# A minibinder on a Paenibacillus LytTR-type domain

The binder covers a patch of strands, loops and helix on an HTH LytTR-type domain-containing protein from Paenibacillus. Part of this surface is nonpolar, and the rest offers polar side chains, charges and exposed backbone.

Target sequence: MKSIVVIRREGKVLHDQAQWLNIEDVNFSEPEKIRGEIRTVLHTDNGEFVYCTTNDQIVELLSKESGFLITDRGRMANLKKEIVIDYEARKIFYQRYKSFVTIANSKLKLLKQYMHRHKK

Starting binder, 92 residues: DDEHDAELIRAIKYQLRFFKRHFGPRFRDLIREFDGDDDFDDDYRDDYDDRDRRRVYRINLSILILLVEELENPRIRRRGRRILREIRRLIQ

Backbone model:
């Protein structure tokens, strides 16, 4: 299974040792400004991780993997995870509503088609 | 496979831009095979103090170590390891 190089983040503190993260463990990713630079934060059940290069590169990488969908600008959602979709609020919730990623209006049709085809 | 190493090399090149800017000529011959003829922005200014800079160096080095050691082509991996050794020496 494919893994990526990341830096764990706990609150505002970045760890100073890189680690591998299995992409299957990623719930969603979104861009965030960290120390003046736009970085990509990967959200998992076991914490947050900052990707080692650019948002464009991780979006390109995850787009090749089954179950990942661009839901909003710079944001990827893993639809193979346990999720609750609120179509009215345009959010995909993870961790029993502890976290979410947004869905752009233009992506709702694609998301609904995916869910009809692959989930009950 | 070739796509696997290509992705790693792109990430390695990204990380090497930081070190190339700081180490200059002593470093460029070692990384030429990764950079090719690419120019990089020489106008980058690092506003960190020396303690923050050393932490950033260690973080970026830890990223490079994982990327280089995952390379499947042993010739490229060996060249990457030489770069890692030089970065380690230059940071100390």
């Amino acid at each position: 299974m494919k893994s990526i190089v990341v830096i764990r983040r706990e609150g505002k503190v970045l760890h100073d040792q890189a680690q591998w993260l299995n992409i299957e463990d990623v719930n969603f990713s979104e861009p965030e400004k960290i120390r003046g630079e736009i970085r990509t934060v990967l959200h998992t059940d076991n914490g947050e991780f900052v990707y080692c290069t650019t948002n464009d590169q991780i979006v390109e990488l995850l787009s090749k993997e089954s179950g990942f969908l661009i839901t909003d600008r710079g944001r990827m959602a893993n639809l193979k995870k346990e999720i609750v979709i609120d179509y009215e609020a345009r959010k995909i919730f993870y961790q029993r509503y502890k976290s979410f990623v947004t869905i752009a209006n233009s992506k709702l049709k694609l998301l609904k088609q995916y869910m009809h085809r692959h989930k009950k | 496979d070739d796509e696997h190493d290509a992705e790693l090399i792109r990430a390695i090149k990204y990380q090497l831009r930081f070190f190339k800017r700081h180490f200059g000529p002593r470093f460029r011959d070692l990384i030429r095979e990764f950079d090719g003829d690419d120019d990089f922005d020489d106008d980058y200014r690092d506003d960190y103090d020396d303690r923050d800079r050393r932490r950033v160096y260690r973080i970026n080095l830890s990223i490079l170590i994982l990327l280089v050691e995952e390379l499947e082509n042993p010739r490229i991996r060996r060249r990457g390891r030489r770069i890692l050794r030089e970065i380690r020496r230059l940071i100390q």

The binder's helix 3 lies across target Val5, Ile7 and the stretch from Leu14 to Trp20. Its helix 1 runs beside target Cys52 to Thr54 and the helix bearing Glu60 and Lys64. All structures and binding changes here are computed, and none has been confirmed by measurement. Each mutant is made from the best design so far and compared with it.

## The rim and the strand face

For E3S/E7M/Y48D, the predicted direction of binding is upward. Binder Glu3 and Glu7 give up salt bridges to target Lys64, and Glu7 also to Lys2, while the loop at binder position 48 lets go of target Arg35. Only Met7 finds a new partner, target Leu61. Burying nonpolar surface may be worth more here than exposed charge pairs, though no substitution is tested alone. All three are carried forward.

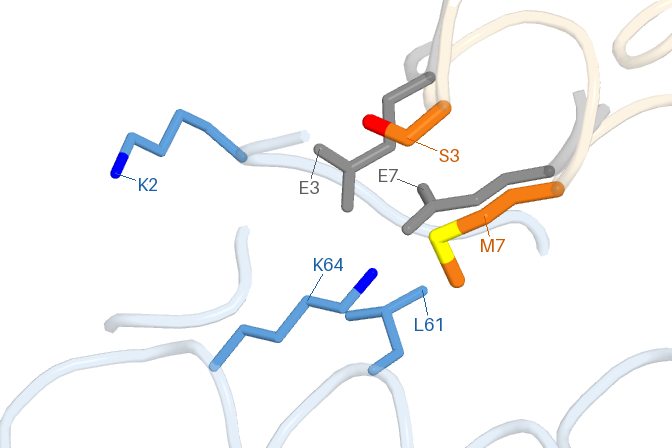
E7M and E3S near target Lys2, Leu61 and Lys64, with old side chains gray, new ones orange and target residues blue. Throughout, dashed lines are the polar contacts of just the one model drawn; the text follows the consensus of the predictions, so the two can differ.

After L8V/I59L/L66F, the binder likely binds far more loosely, and no reliable complex emerges. Beforehand, binder Leu8 rests on target Met1, Ile59 on target Ile7 and Asp16, and Leu66 on target Val5, Ala18, Gln19 and Trp20. The replacements are all hydrophobic, so shape is the probable problem.

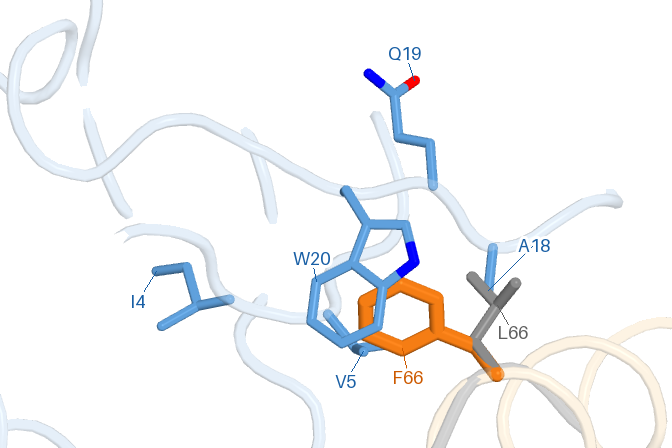
L66F overlaid on the earlier pose, with target Ile4, Val5, Ala18, Gln19 and Trp20.

With F40Y/D48Y/I65V, the modelled association seems to hold. Binder positions 40 and 65 have no lasting target contact either way. Tyr48 again leans on target Arg35, apparently to little benefit, and the mutant is not kept.

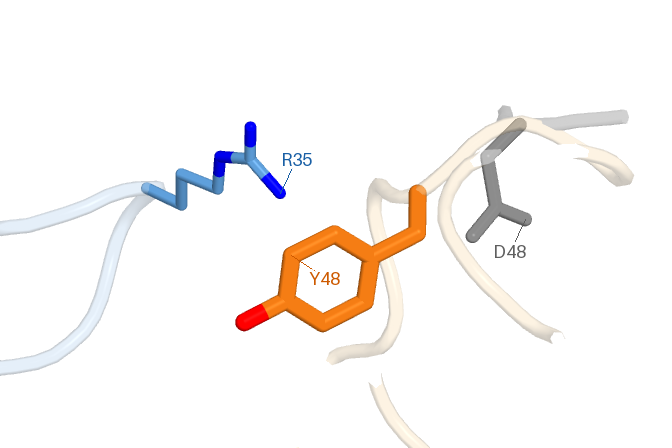
D48Y beside target Arg35, with the old binder overlaid on the new pose.

## Around target Thr53 and Asp16

By the model's reckoning, Y14H/Q15D is a much weaker binder than the best design so far. In helix 1, the smaller His14 keeps target Thr53 but loses Thr54. Binder Gln15 has a hydrogen bond to the backbone of target Cys52, which Asp15 does not replace. Aspartate is shorter and lacks glutamine's donor group, so both reach and chemistry may matter.

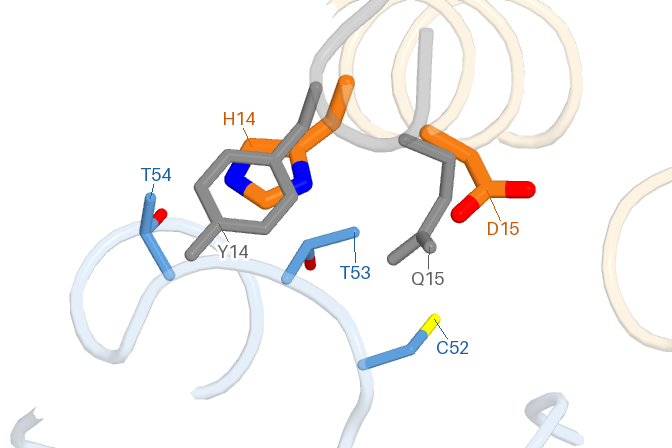
Y14H and Q15D beside target Cys52, Thr53 and Thr54.

For A11N/Y14T, predicted binding moves downward. Binder Asn11 hydrogen-bonds to target Tyr51 and Thr53, where alanine only grazes the surface. Thr14 keeps target Thr53 and bonds to Gln57, but loses Thr54. Elsewhere, binder Arg55 gains a salt bridge to target Asp16, and binder Arg10 leaves target Gln57. The new polar contacts may not repay the cost of shedding water and losing the ring's packing.

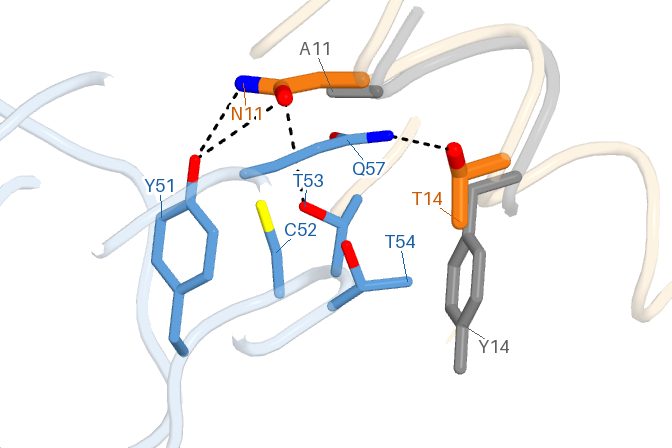
Y14T and A11N with target Tyr51, Cys52, Thr53, Thr54 and Gln57.

After R55K/I59N, binding is expected to be much looser. In helix 3, Lys55 keeps the hydrogen bond to target Leu14's backbone and pairs with Asp16. Asn59 still touches target Ile7 and trades packing on Asp16 for a backbone bond to His15, while binder Ser62 gains one to target Asp16. These contacts do not explain the drop, though a polar amide may be a poor neighbor for target Ile7.

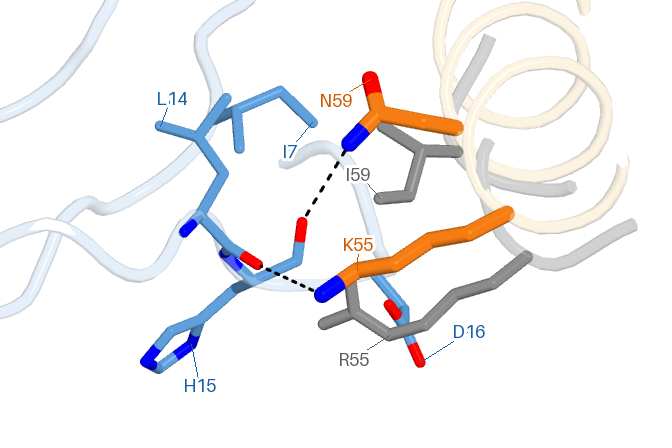
I59N and R55K with target Ile7, Leu14, His15 and Asp16.

With A11F/V56D, the predicted association deteriorates sharply. Binder Phe11 spreads over target Met1, Thr53, Gln57 and Leu61, and Asp56 forms a new salt bridge with target Arg35. Binder Arg10, however, loses its packing on target Gln57. The ring may crowd helix 1, or aspartate may unsettle helix 3.

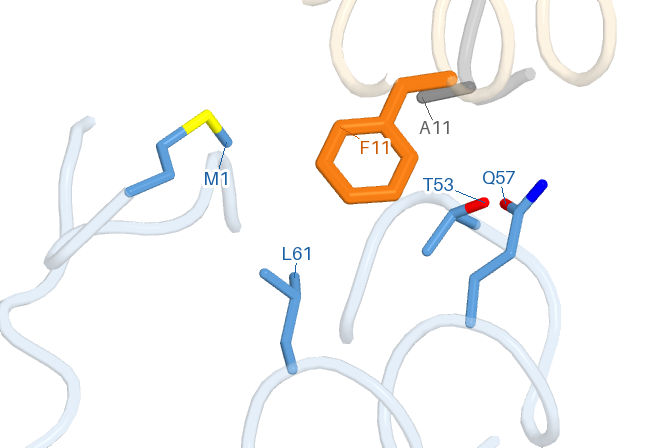
A11F among target Met1, Thr53, Gln57 and Leu61.

## The nonpolar contacts of helices 1 and 3

The model rates I59K/L66Y a far weaker binder and cannot place it with confidence. Lysine brings a charge to the position facing target Ile7, and tyrosine brings a large ring to leucine's seat between target Val5 and Trp20. Either could disrupt the fit of helix 3.

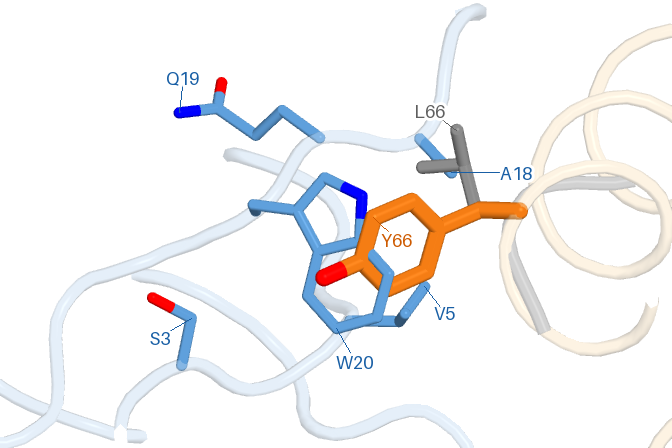
L66Y overlaid on the earlier pose, with target Ser3, Val5, Ala18, Gln19 and Trp20.

For M7I/I31A, the computed change in binding is upward. Binder residue 7 stays hydrophobic but switches its packing from target Leu61 to Met1. Position 31, in helix 2, has no steady contact before or after. The less flexible isoleucine may settle more readily, although an indirect effect of Ala31 is possible. This mutant becomes the best design so far.

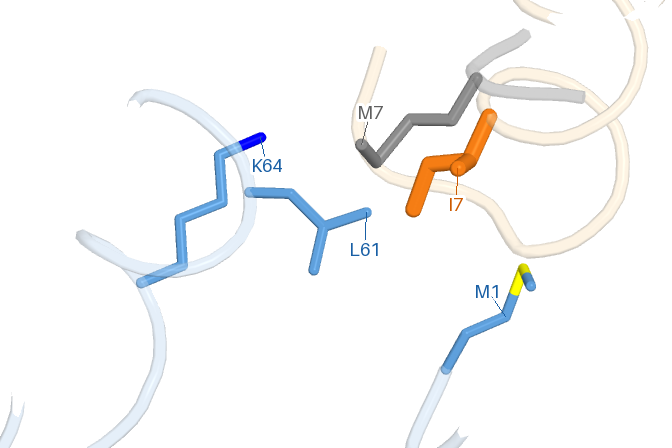
M7I near target Met1, Leu61 and Lys64.

After A11I/D29R, the binder likely binds more loosely in the model. Binder Ala11 just brushes target Thr53, and isoleucine adds only glancing contacts with Met1, Tyr51, Cys52 and Gln57. Binder position 29 stays out of contact. Binder Arg10 loses its salt bridge to target Glu60, and binder Arg55 comes near the like charge of target Arg35, suggesting an unfavorable shift.

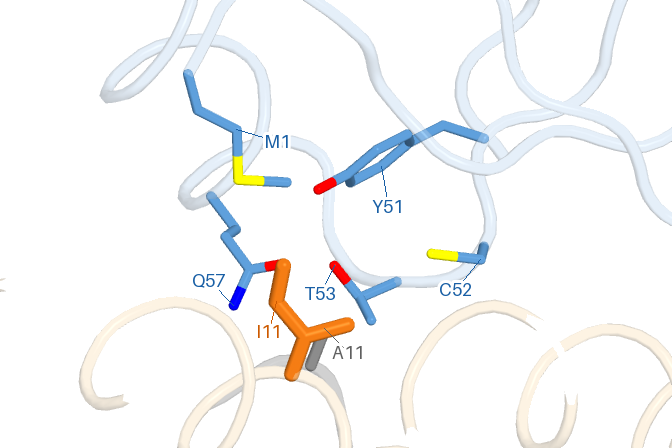
A11I with target Met1, Tyr51, Cys52, Thr53 and Gln57.

With I7K/R10A/I63L, the predicted association deteriorates greatly, leaving no dependable pose. Lys7 puts a charge where the binder meets target Met1, and Ala10 removes the side chain that reaches target Gln57 and Glu60. Leu63 changes the branching of a residue nestled among target Val5, Ile7, Ala18 and Cys52. Their effects cannot be separated.

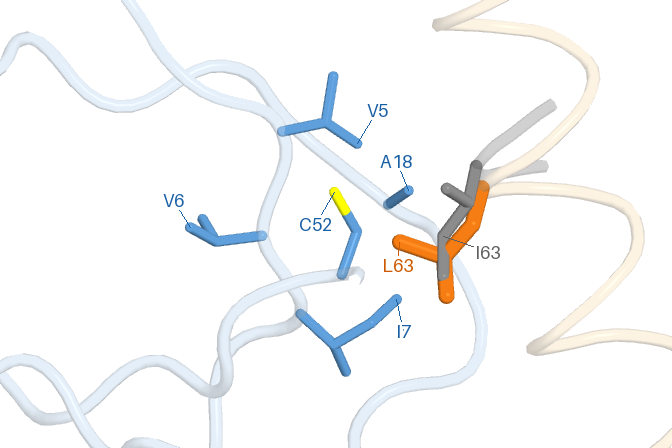
I63L with target Val5, Val6, Ile7, Ala18 and Cys52.

By the model's estimate, A11I/D52E binds more weakly than the best design so far. The longer binder Glu52 reaches target Arg35 for a salt bridge, but Ile11 again makes only light contacts, and binder Arg55 again approaches target Arg35. Two losses sharing A11I suggest that position 11 has little room.

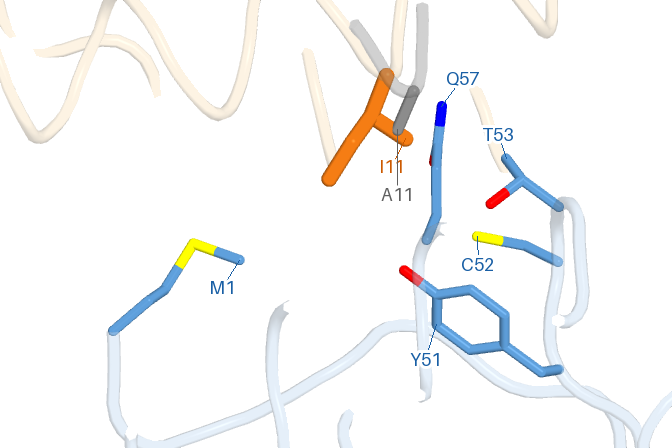
A11I beside target Met1, Tyr51, Cys52, Thr53 and Gln57.

## The strand face and its polar neighbors

For D2H/I63D/E70K, predicted binding goes steeply downward, with no trustworthy complex. The substitutions remove the binder acid paired with target Lys64 and reverse the charge resting against target Trp20. Asp63 also puts a carboxylate against target Val5 and Ile7, where burying it would probably be costly.

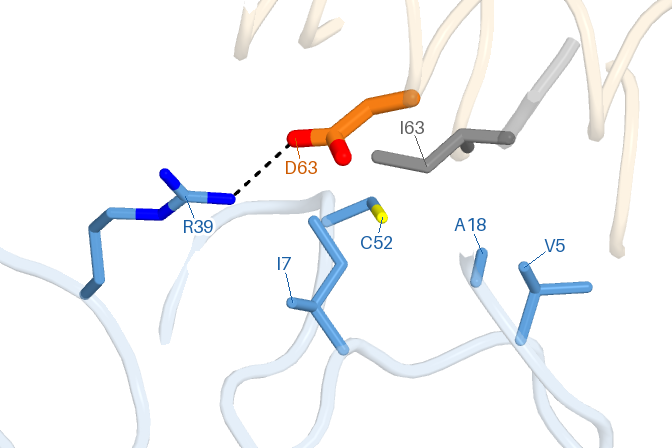
I63D with target Val5, Ile7, Ala18, Arg39 and Cys52.

After Y44E/L66Q, much looser binding is expected, and the pose becomes uncertain. Binder Tyr44 is a loop residue with no regular target contact, so suspicion falls on Gln66, a polar substitute for the leucine covering target Val5 and Trp20. An effect of Glu44 on the binder's fold remains possible.

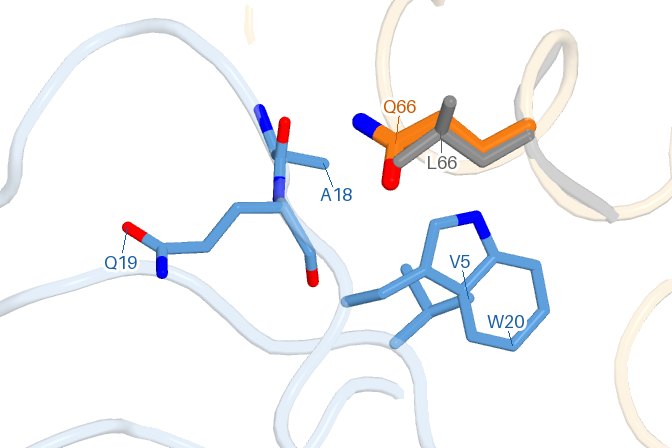
L66Q overlaid on the earlier pose, with target Val5, Ala18, Gln19 and Trp20.

With Q15L/S62F, the computed association weakens greatly, and no convincing arrangement is found. Binder Gln15 and Ser62 hydrogen-bond to the backbone of target Cys52 and Ala18, respectively. Neither new side chain can do that, and phenylalanine is probably too large for serine's place against target Gln17 and Ala18.

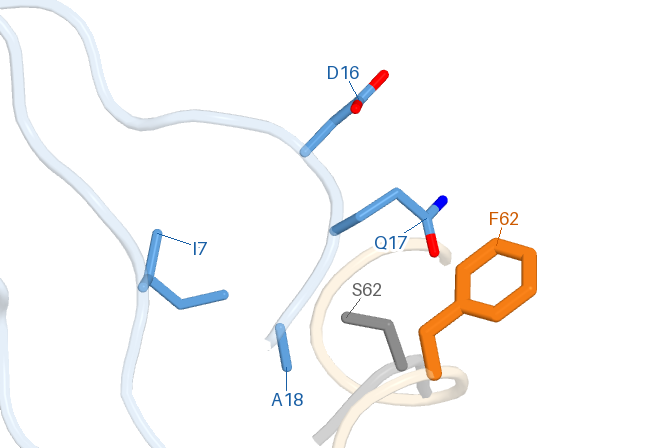
S62F overlaid on the earlier pose, with target Ile7, Asp16, Gln17 and Ala18.

In the model's view, R10K/R58Q/L67M is a far weaker binder, without a settled pose. Lys10 keeps the charge facing target Glu60 but lacks arginine's broad, flat tip. Binder Arg58 only skims target Asp16, and Met67 replaces the leucine on target Val5 with a more flexible chain. The old contacts do not explain so large a loss from such mild changes.

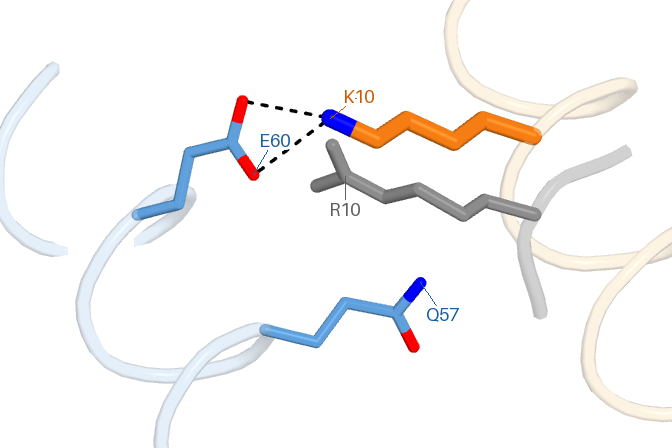
R10K beside target Gln57 and Glu60.

For S3E/D52E/R75E, predicted binding stays about level, and the mutant is not kept. Binder Glu3 and Glu52 gain salt bridges to target Lys64 and Arg35, while position 75, in helix 4, remains out of contact. These peripheral pairs seem to add little, perhaps because water competes for them. The result also points toward Ile11 as the cause of the A11I/D52E loss.

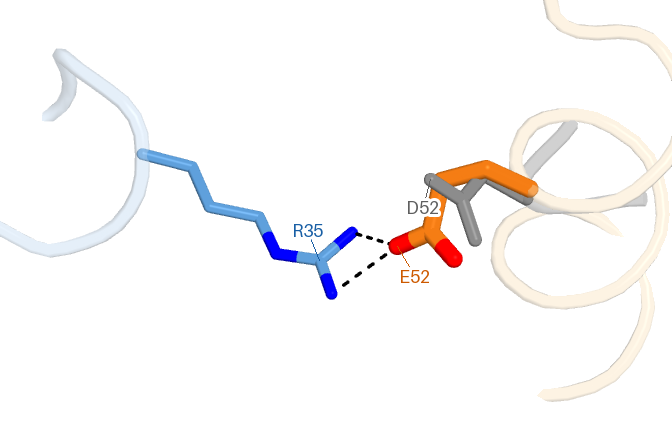
D52E beside target Arg35.

After D2S/Y14G/Q15F, the binder is predicted to bind far more loosely, with no credible pose. Ser2 removes the charge paired with target Lys64. Gly14 deletes the tyrosine that covers target Thr53 and Thr54 and hydrogen-bonds to Glu37, and may loosen helix 1. Phe15 cannot reproduce the side-chain bond to target Cys52's backbone.

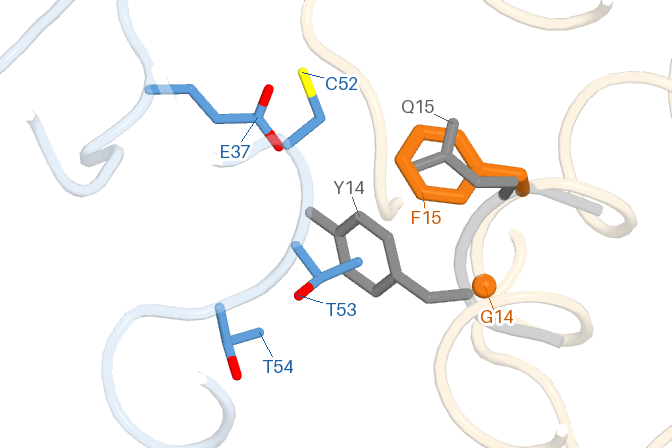
Q15F and Y14G with target Glu37, Cys52, Thr53 and Thr54.

## The whole interface

The best design overall carries E3S/E7I/I31A/Y48D. It is predicted to bind better than the start, through a confidently modelled interface.

Final sequence: DDSHDAILIRAIKYQLRFFKRHFGPRFRDLAREFDGDDDFDDDYRDDDDDRDRRRVYRINLSILILLVEELENPRIRRRGRRILREIRRLIQ

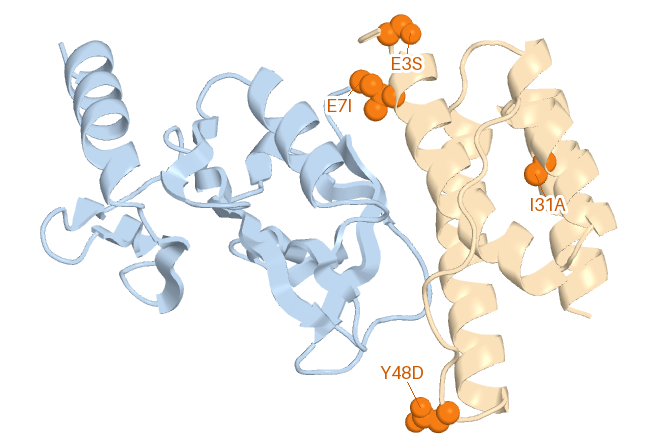
The final complex, with the target pale blue, the binder pale orange and side chains that differ from the start as orange spheres.

Because substitutions come in groups, preferences at single positions are inferences. On helix 3, the predictions favor keeping the aliphatic Ile59, Ile63, Leu66 and Leu67 over the target surface formed by Val5, Ile7, Ala18 and Trp20. Binder Ser62 and Arg55 flank them with hydrogen bonds to the target backbone.

On helix 1, they favor a hydrophobic residue at position 7 near target Met1 and Leu61, a small alanine at 11, and arginine at 10 facing target Glu60. Binder Tyr14 supplies a ring over target Thr53 and Thr54, and Gln15 an amide that reaches the backbone of target Cys52.

The predictions argue against rings or polar groups in place of helix 3's aliphatic contacts, and even conservative swaps there appear only in much weaker mutants. They also disfavor enlarging binder Ala11 or Ser62, or replacing Tyr14 or Gln15. Extra salt bridges to target Arg35 and Lys64 bring no evident predicted gain.